A surface that mixes exposed hydrophobic side chains with a cluster of lysines poses a chemical problem: a binder must exclude water from the nonpolar groups while leaving the charges solvated or paired. Such a site, made of helices and loops, was targeted here with an antibody Fv on a glutaredoxin domain-containing protein from unclassified Elusimicrobiota. All structures and binding outcomes were computed, and none was measured.

The target sequence was: MKKVVIYALSTCLWCKKTKKYFEEHGVPYEALDYDKQDEKKQAEMMKEMRAAGCSGSFPFLKVGNSCIQGYDPEEFQKLLEGK

The starting Fv was: VH: QVQLVQSGAEVKKPGSSVKVSCKASGYTFIFYAYSWVRQAPGQGLEYLGIIEVASDETNYNEKFKGRVTITADKSTSTAYMELSSLRSEDTAVYYCARVSFSDMPDEPGEFVWGQGTMVTVSS VL: DVVMTQSPLSLPVTLGQPASISCRSSQSIDDGLGYNYLYWFQQRPGQSPRRLIYEISKRASGVPDRFSGSGSGTDFTLKISRVEAEDVGVYYCMQALRYLFTFGQGTKLEIK

Binder residues are marked HC (heavy chain) or LC (light chain), and unmarked residues belong to the target. Numbering is sequential along each chain and follows no antibody scheme. Each variant was compared with the parent sequence, the best design up to that point.

The first variant, HC Phe31→Leu, was predicted to bind worse. In CDR-H1, the phenylalanine had rested against Leu9, Tyr34 and Asp35, while its backbone hydrogen-bonded to Thr11. The variant could not be placed reliably on the target, but leucine presumably covered this patch less well than a broad, flat ring.

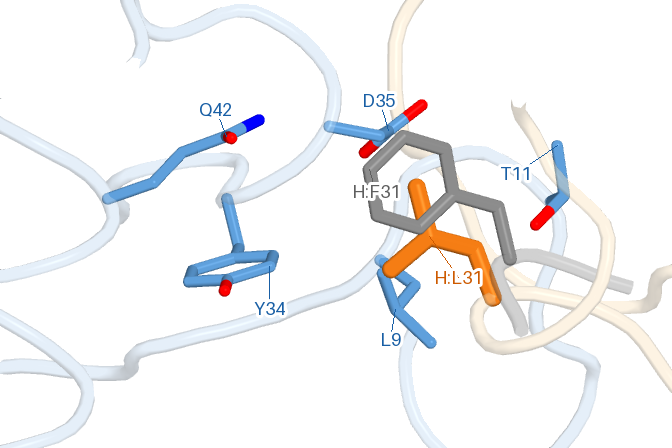
HC Phe31→Leu is overlaid on the parent pose, with the old side chain in gray, the new one in orange, and target Leu9, Thr11, Tyr34, Asp35 and Gln42 in blue. Each close-up shows one of several predicted models, with close polar atoms joined by dashes; a bond that most other predictions lack is treated as absent in the text.

With LC Tyr35→Leu + LC Leu97→Lys, computed binding went up, and both edits entered the parent sequence. The CDR-L1 tyrosine had lain against Lys16 and Lys20, and the leucine replacing it reached Lys17 as well. In CDR-L3, LC Leu97 had only grazed Lys17, and the new lysine made no persistent contact in this model. A branched aliphatic group may fit well among the methylene stems of the target's lysines, although the two edits were not tested apart and neither could be given the credit.

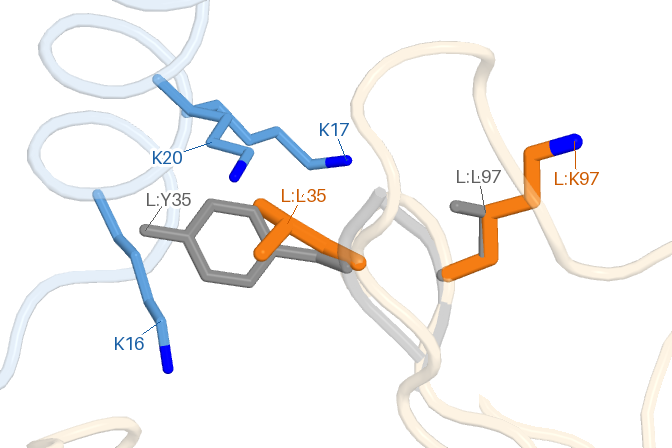
LC Tyr35→Leu + LC Leu97→Lys is shown with target Lys16, Lys17 and Lys20.

LC Leu35→Asp gave a large predicted loss. Aspartate might seem a natural partner for Lys16, Lys17 and Lys20, against which the leucine had packed, yet no dependable model of the complex emerged. This position probably faced the hydrocarbon portions of the lysines, where a short carboxylate would shed water without reaching their charged tips.

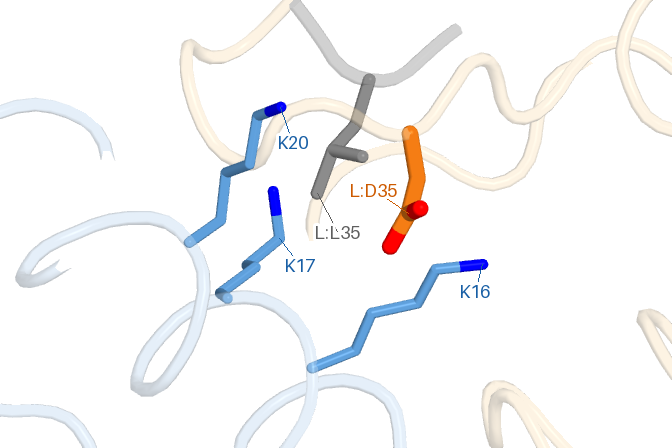
LC Leu35→Asp is superimposed on the parent pose beside target Lys16, Lys17 and Lys20.

Computed binding for HC Ser100→Leu went down sharply. The small CDR-H3 serine had sat against Thr11, next to the main-chain hydrogen bond between that threonine and HC Phe101. The variant's geometry was uncertain, but a bulkier side chain could have pushed these closely apposed backbones apart.

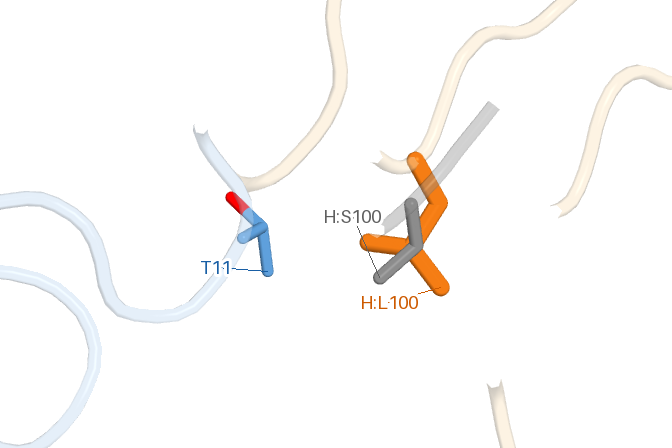
HC Ser100→Leu is shown next to target Thr11.

The LC Leu35→Gln variant was predicted to bind far worse. The leucine's contacts with Lys16, Lys17 and Lys20 gave way to a poorly defined complex. Because neutral glutamine fared as badly as aspartate, charge alone was an unlikely explanation, and a preference for nonpolar packing fitted both results.

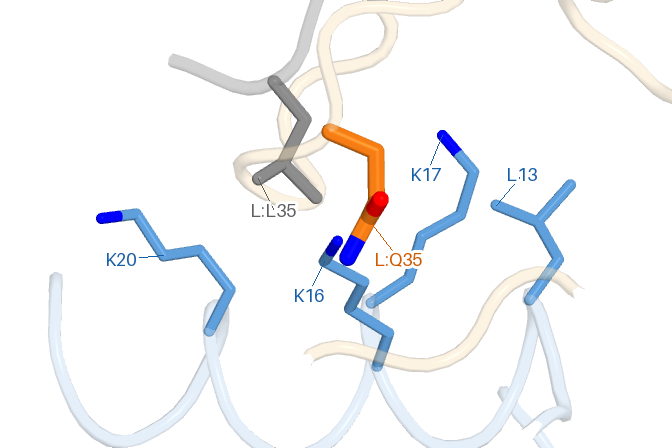
LC Leu35→Gln is laid onto the parent pose among target Leu13, Lys16, Lys17 and Lys20.

HC Glu107→Tyr, in CDR-H3, brought a predicted loss. The glutamate had formed a salt bridge with Lys36 while lying near the like-charged Asp35. Tyrosine would remove both the attraction and the repulsion, so the ion pair may have mattered more, though the variant's own contacts could not be assigned.

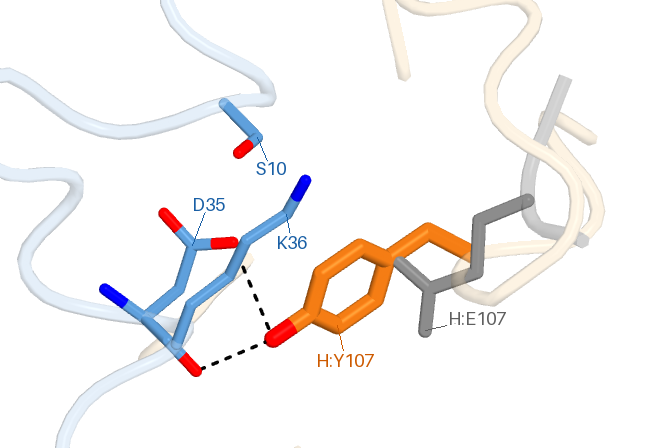
HC Glu107→Tyr is shown with target Ser10, Asp35 and Lys36.

For HC Ile30→Tyr + HC Ser55→Gln, the result was a large predicted loss. The original residues, in CDR-H1 and CDR-H2, had only brushed Leu9 and Ser57, respectively. Both replacements were larger, but such marginal contacts did not explain the outcome, and the variant had no trustworthy pose to examine.

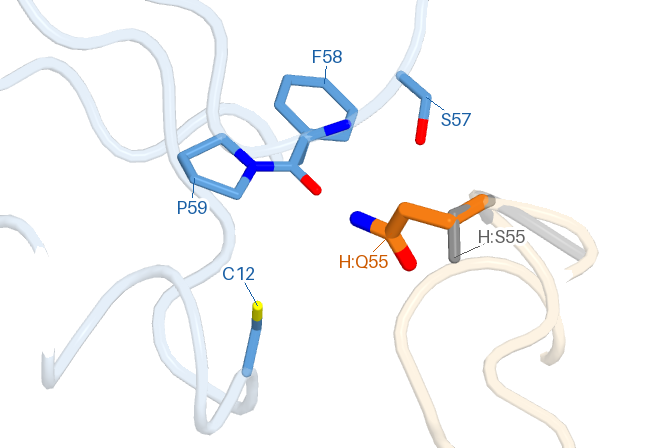
HC Ser55→Gln is overlaid on the parent pose near target Cys12, Ser57, Phe58 and Pro59.

LC Tyr37→Trp lowered computed binding greatly. This CDR-L1 tyrosine had packed against Leu13 and Lys16 and hydrogen-bonded to the latter. Tryptophan is wider and lacks the phenolic hydroxyl, so crowding and a lost hydrogen bond were both plausible, although the model was too uncertain to distinguish them.

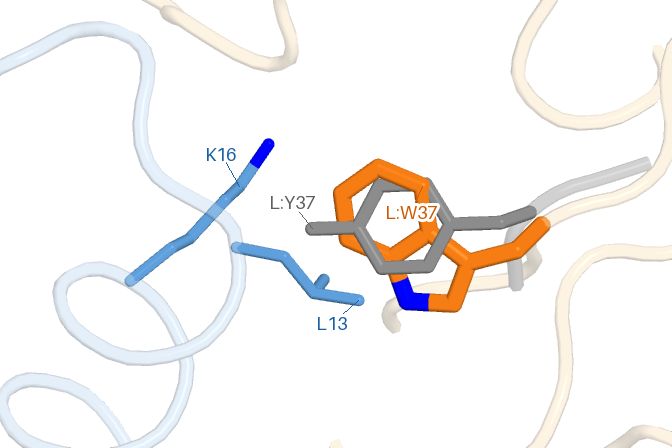
LC Tyr37→Trp is superimposed on the parent pose with target Leu13 and Lys16.

HC Met104→Asp + LC Leu100→Pro left computed binding essentially unchanged, and the parent sequence was kept. The CDR-H3 methionine had lightly touched Ser10 and Lys36. The aspartate formed a salt bridge with Lys36, but HC Glu107 lost its own, suggesting that one ion pair had simply replaced another. At LC position 100, in CDR-L3, neither residue engaged the target steadily.

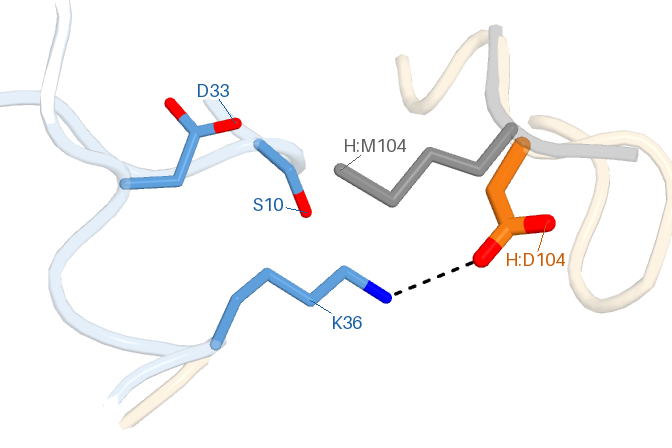
HC Met104→Asp is shown with target Ser10, Asp33 and Lys36.

HC Ala54→Phe produced a large predicted gain and was carried forward. From CDR-H2, alanine had scarcely reached Leu9, Ser57 and Phe58, whereas phenylalanine packed against Leu9, Tyr34 and Phe58. The ring probably filled unused hydrophobic space adjoining the patch covered by HC Phe31. Elsewhere, LC Leu33 gained contact with Tyr71, and HC Ser102 lost contact with Thr11.

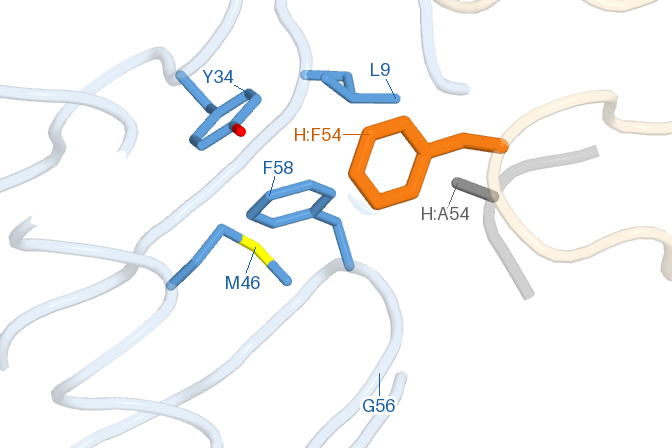
HC Ala54→Phe is shown among target Leu9, Tyr34, Met46, Gly56 and Phe58.

When HC Phe31→Leu was made in this new parent sequence, it was predicted to bind far worse. Leucine kept the backbone hydrogen bond to Thr11 and the contact with Asp35, but no longer reached Leu9 or Tyr34. HC Phe54 picked up Met46, while LC Leu33 lost Tyr71. The ring at HC position 54 apparently could not stand in for the one removed, even though they had shared partners.

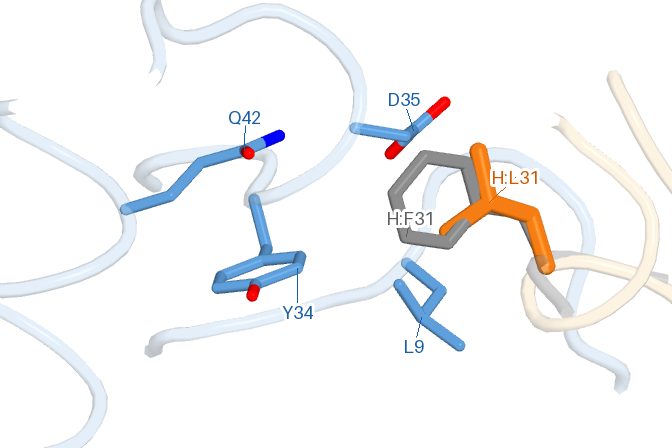
HC Phe31→Leu is shown with target Leu9, Tyr34, Asp35 and Gln42.

With LC Leu33→Lys, computed binding went down steeply. The CDR-L1 leucine had nestled among Lys17, Lys20, Tyr21 and Tyr71, whereas the lysine lay against Glu24 and made a backbone hydrogen bond to Lys20. LC Asp31 also lost its salt bridge with Lys17 and came close to the like-charged Glu24. The loss of hydrophobic packing and the disturbed charge pairing seemed to outweigh a new contact between HC Phe54 and Met46.

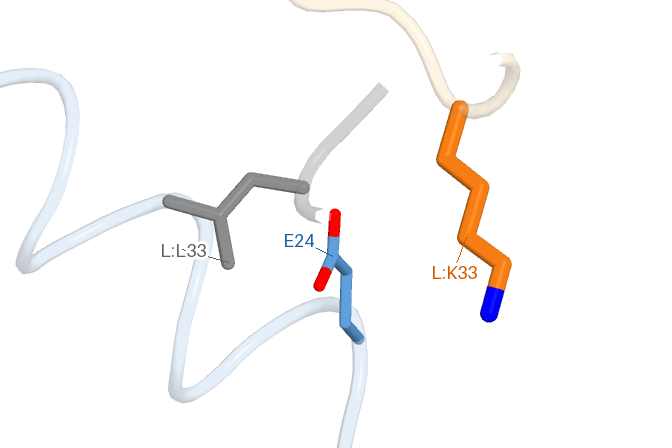
LC Leu33→Lys is shown near target Glu24, with the parent binder laid onto the variant's pose.

The variant HC Glu52→Phe + LC Leu33→Asp was predicted to bind much worse. The CDR-H2 glutamate had skimmed Cys12 and Trp14, and the phenylalanine found no stable partner. LC Asp33 formed a salt bridge with Lys17 in place of the leucine's broad packing, and HC Met104 lost contact with Lys36. The result was consistent with a need for a nonpolar residue at LC position 33, although the HC edit may also have contributed.

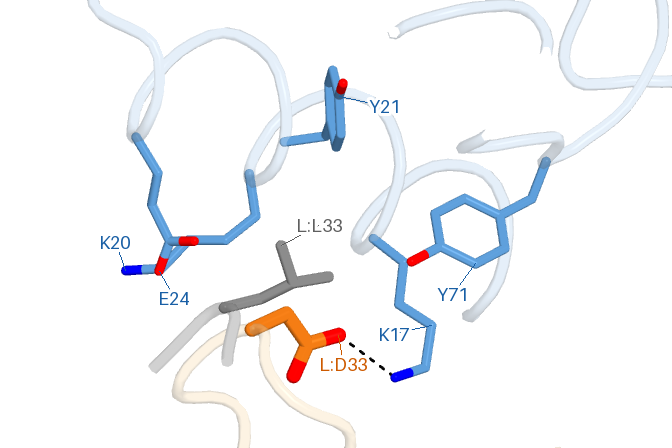
LC Leu33→Asp is shown with target Lys17, Lys20, Tyr21, Glu24 and Tyr71.

LC Arg98→Asp was predicted to bind better and became part of the parent sequence. In CDR-L3, arginine had made only glancing contact with Leu13 and Trp14, whereas aspartate settled against Trp14. HC Met104 meanwhile lost its contact with Lys36. No new salt bridge appeared, but exchanging a positive charge for a negative one may have suited the lysine-rich helix nearby.

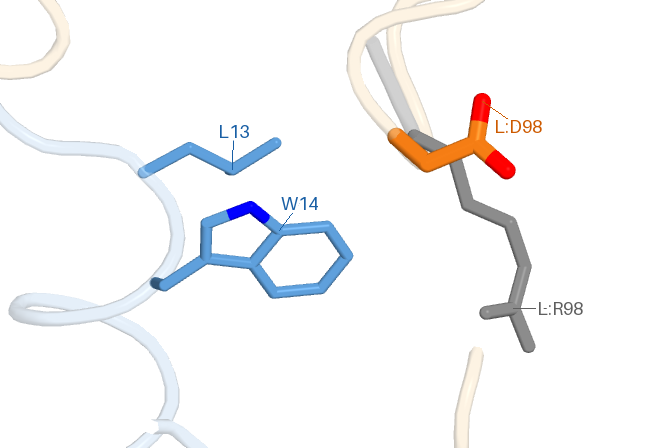
LC Arg98→Asp is shown beside target Leu13 and Trp14.

LC Asp98→Tyr led to a predicted loss. Both side chains lay against Trp14, so the contacts did not account for the difference. That aspartate outperformed both cationic arginine and neutral tyrosine suggested a preference for negative charge, small size or both.

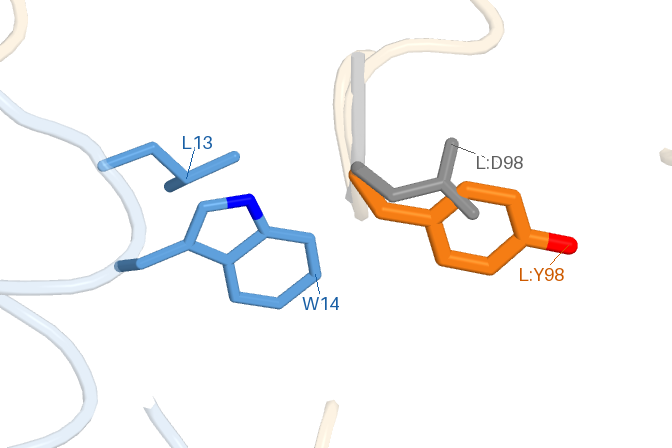
LC Asp98→Tyr is shown beside target Leu13 and Trp14.

The best design overall therefore carried HC Ala54→Phe + LC Tyr35→Leu + LC Leu97→Lys + LC Arg98→Asp. It was predicted to bind far better than the starting Fv, and its interface was modelled with confidence.

Its sequence was: VH: QVQLVQSGAEVKKPGSSVKVSCKASGYTFIFYAYSWVRQAPGQGLEYLGIIEVFSDETNYNEKFKGRVTITADKSTSTAYMELSSLRSEDTAVYYCARVSFSDMPDEPGEFVWGQGTMVTVSS VL: DVVMTQSPLSLPVTLGQPASISCRSSQSIDDGLGLNYLYWFQQRPGQSPRRLIYEISKRASGVPDRFSGSGSGTDFTLKISRVEAEDVGVYYCMQAKDYLFTFGQGTKLEIK

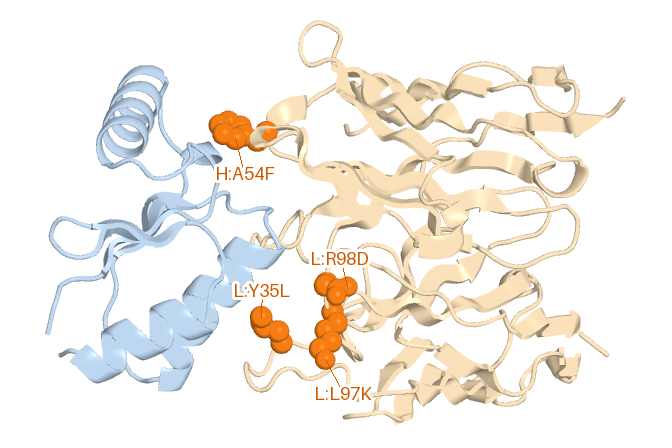
The whole final complex is shown with the target in pale blue, the binder in pale orange, and the side chains that differ from the start as orange spheres.

Taken together, the predictions favored aromatic rings at HC positions 31 and 54 over Leu9 and Tyr34, with HC Phe54 extending to Met46 and Phe58. They favored a small residue at HC position 100, beside the backbone pairing of HC Phe101 with Thr11. Along the lysine-rich helix, the preferred residues were leucines at LC positions 33 and 35, tyrosine at LC position 37 and a small acid at LC position 98, with LC Tyr99 covering Leu13 and Trp14. Salt bridges complemented this packing in the final model, from LC Asp31 to Lys17 and from HC Asp103 and LC Glu55 to Lys16. The predictions disfavored removing the ring at HC position 31, enlarging HC Ser100 or LC Tyr37, and replacing the acids at HC position 107 or LC position 98 with tyrosine. They also argued against polar or charged side chains where leucines lay against the target's lysines, however inviting those positive charges appeared.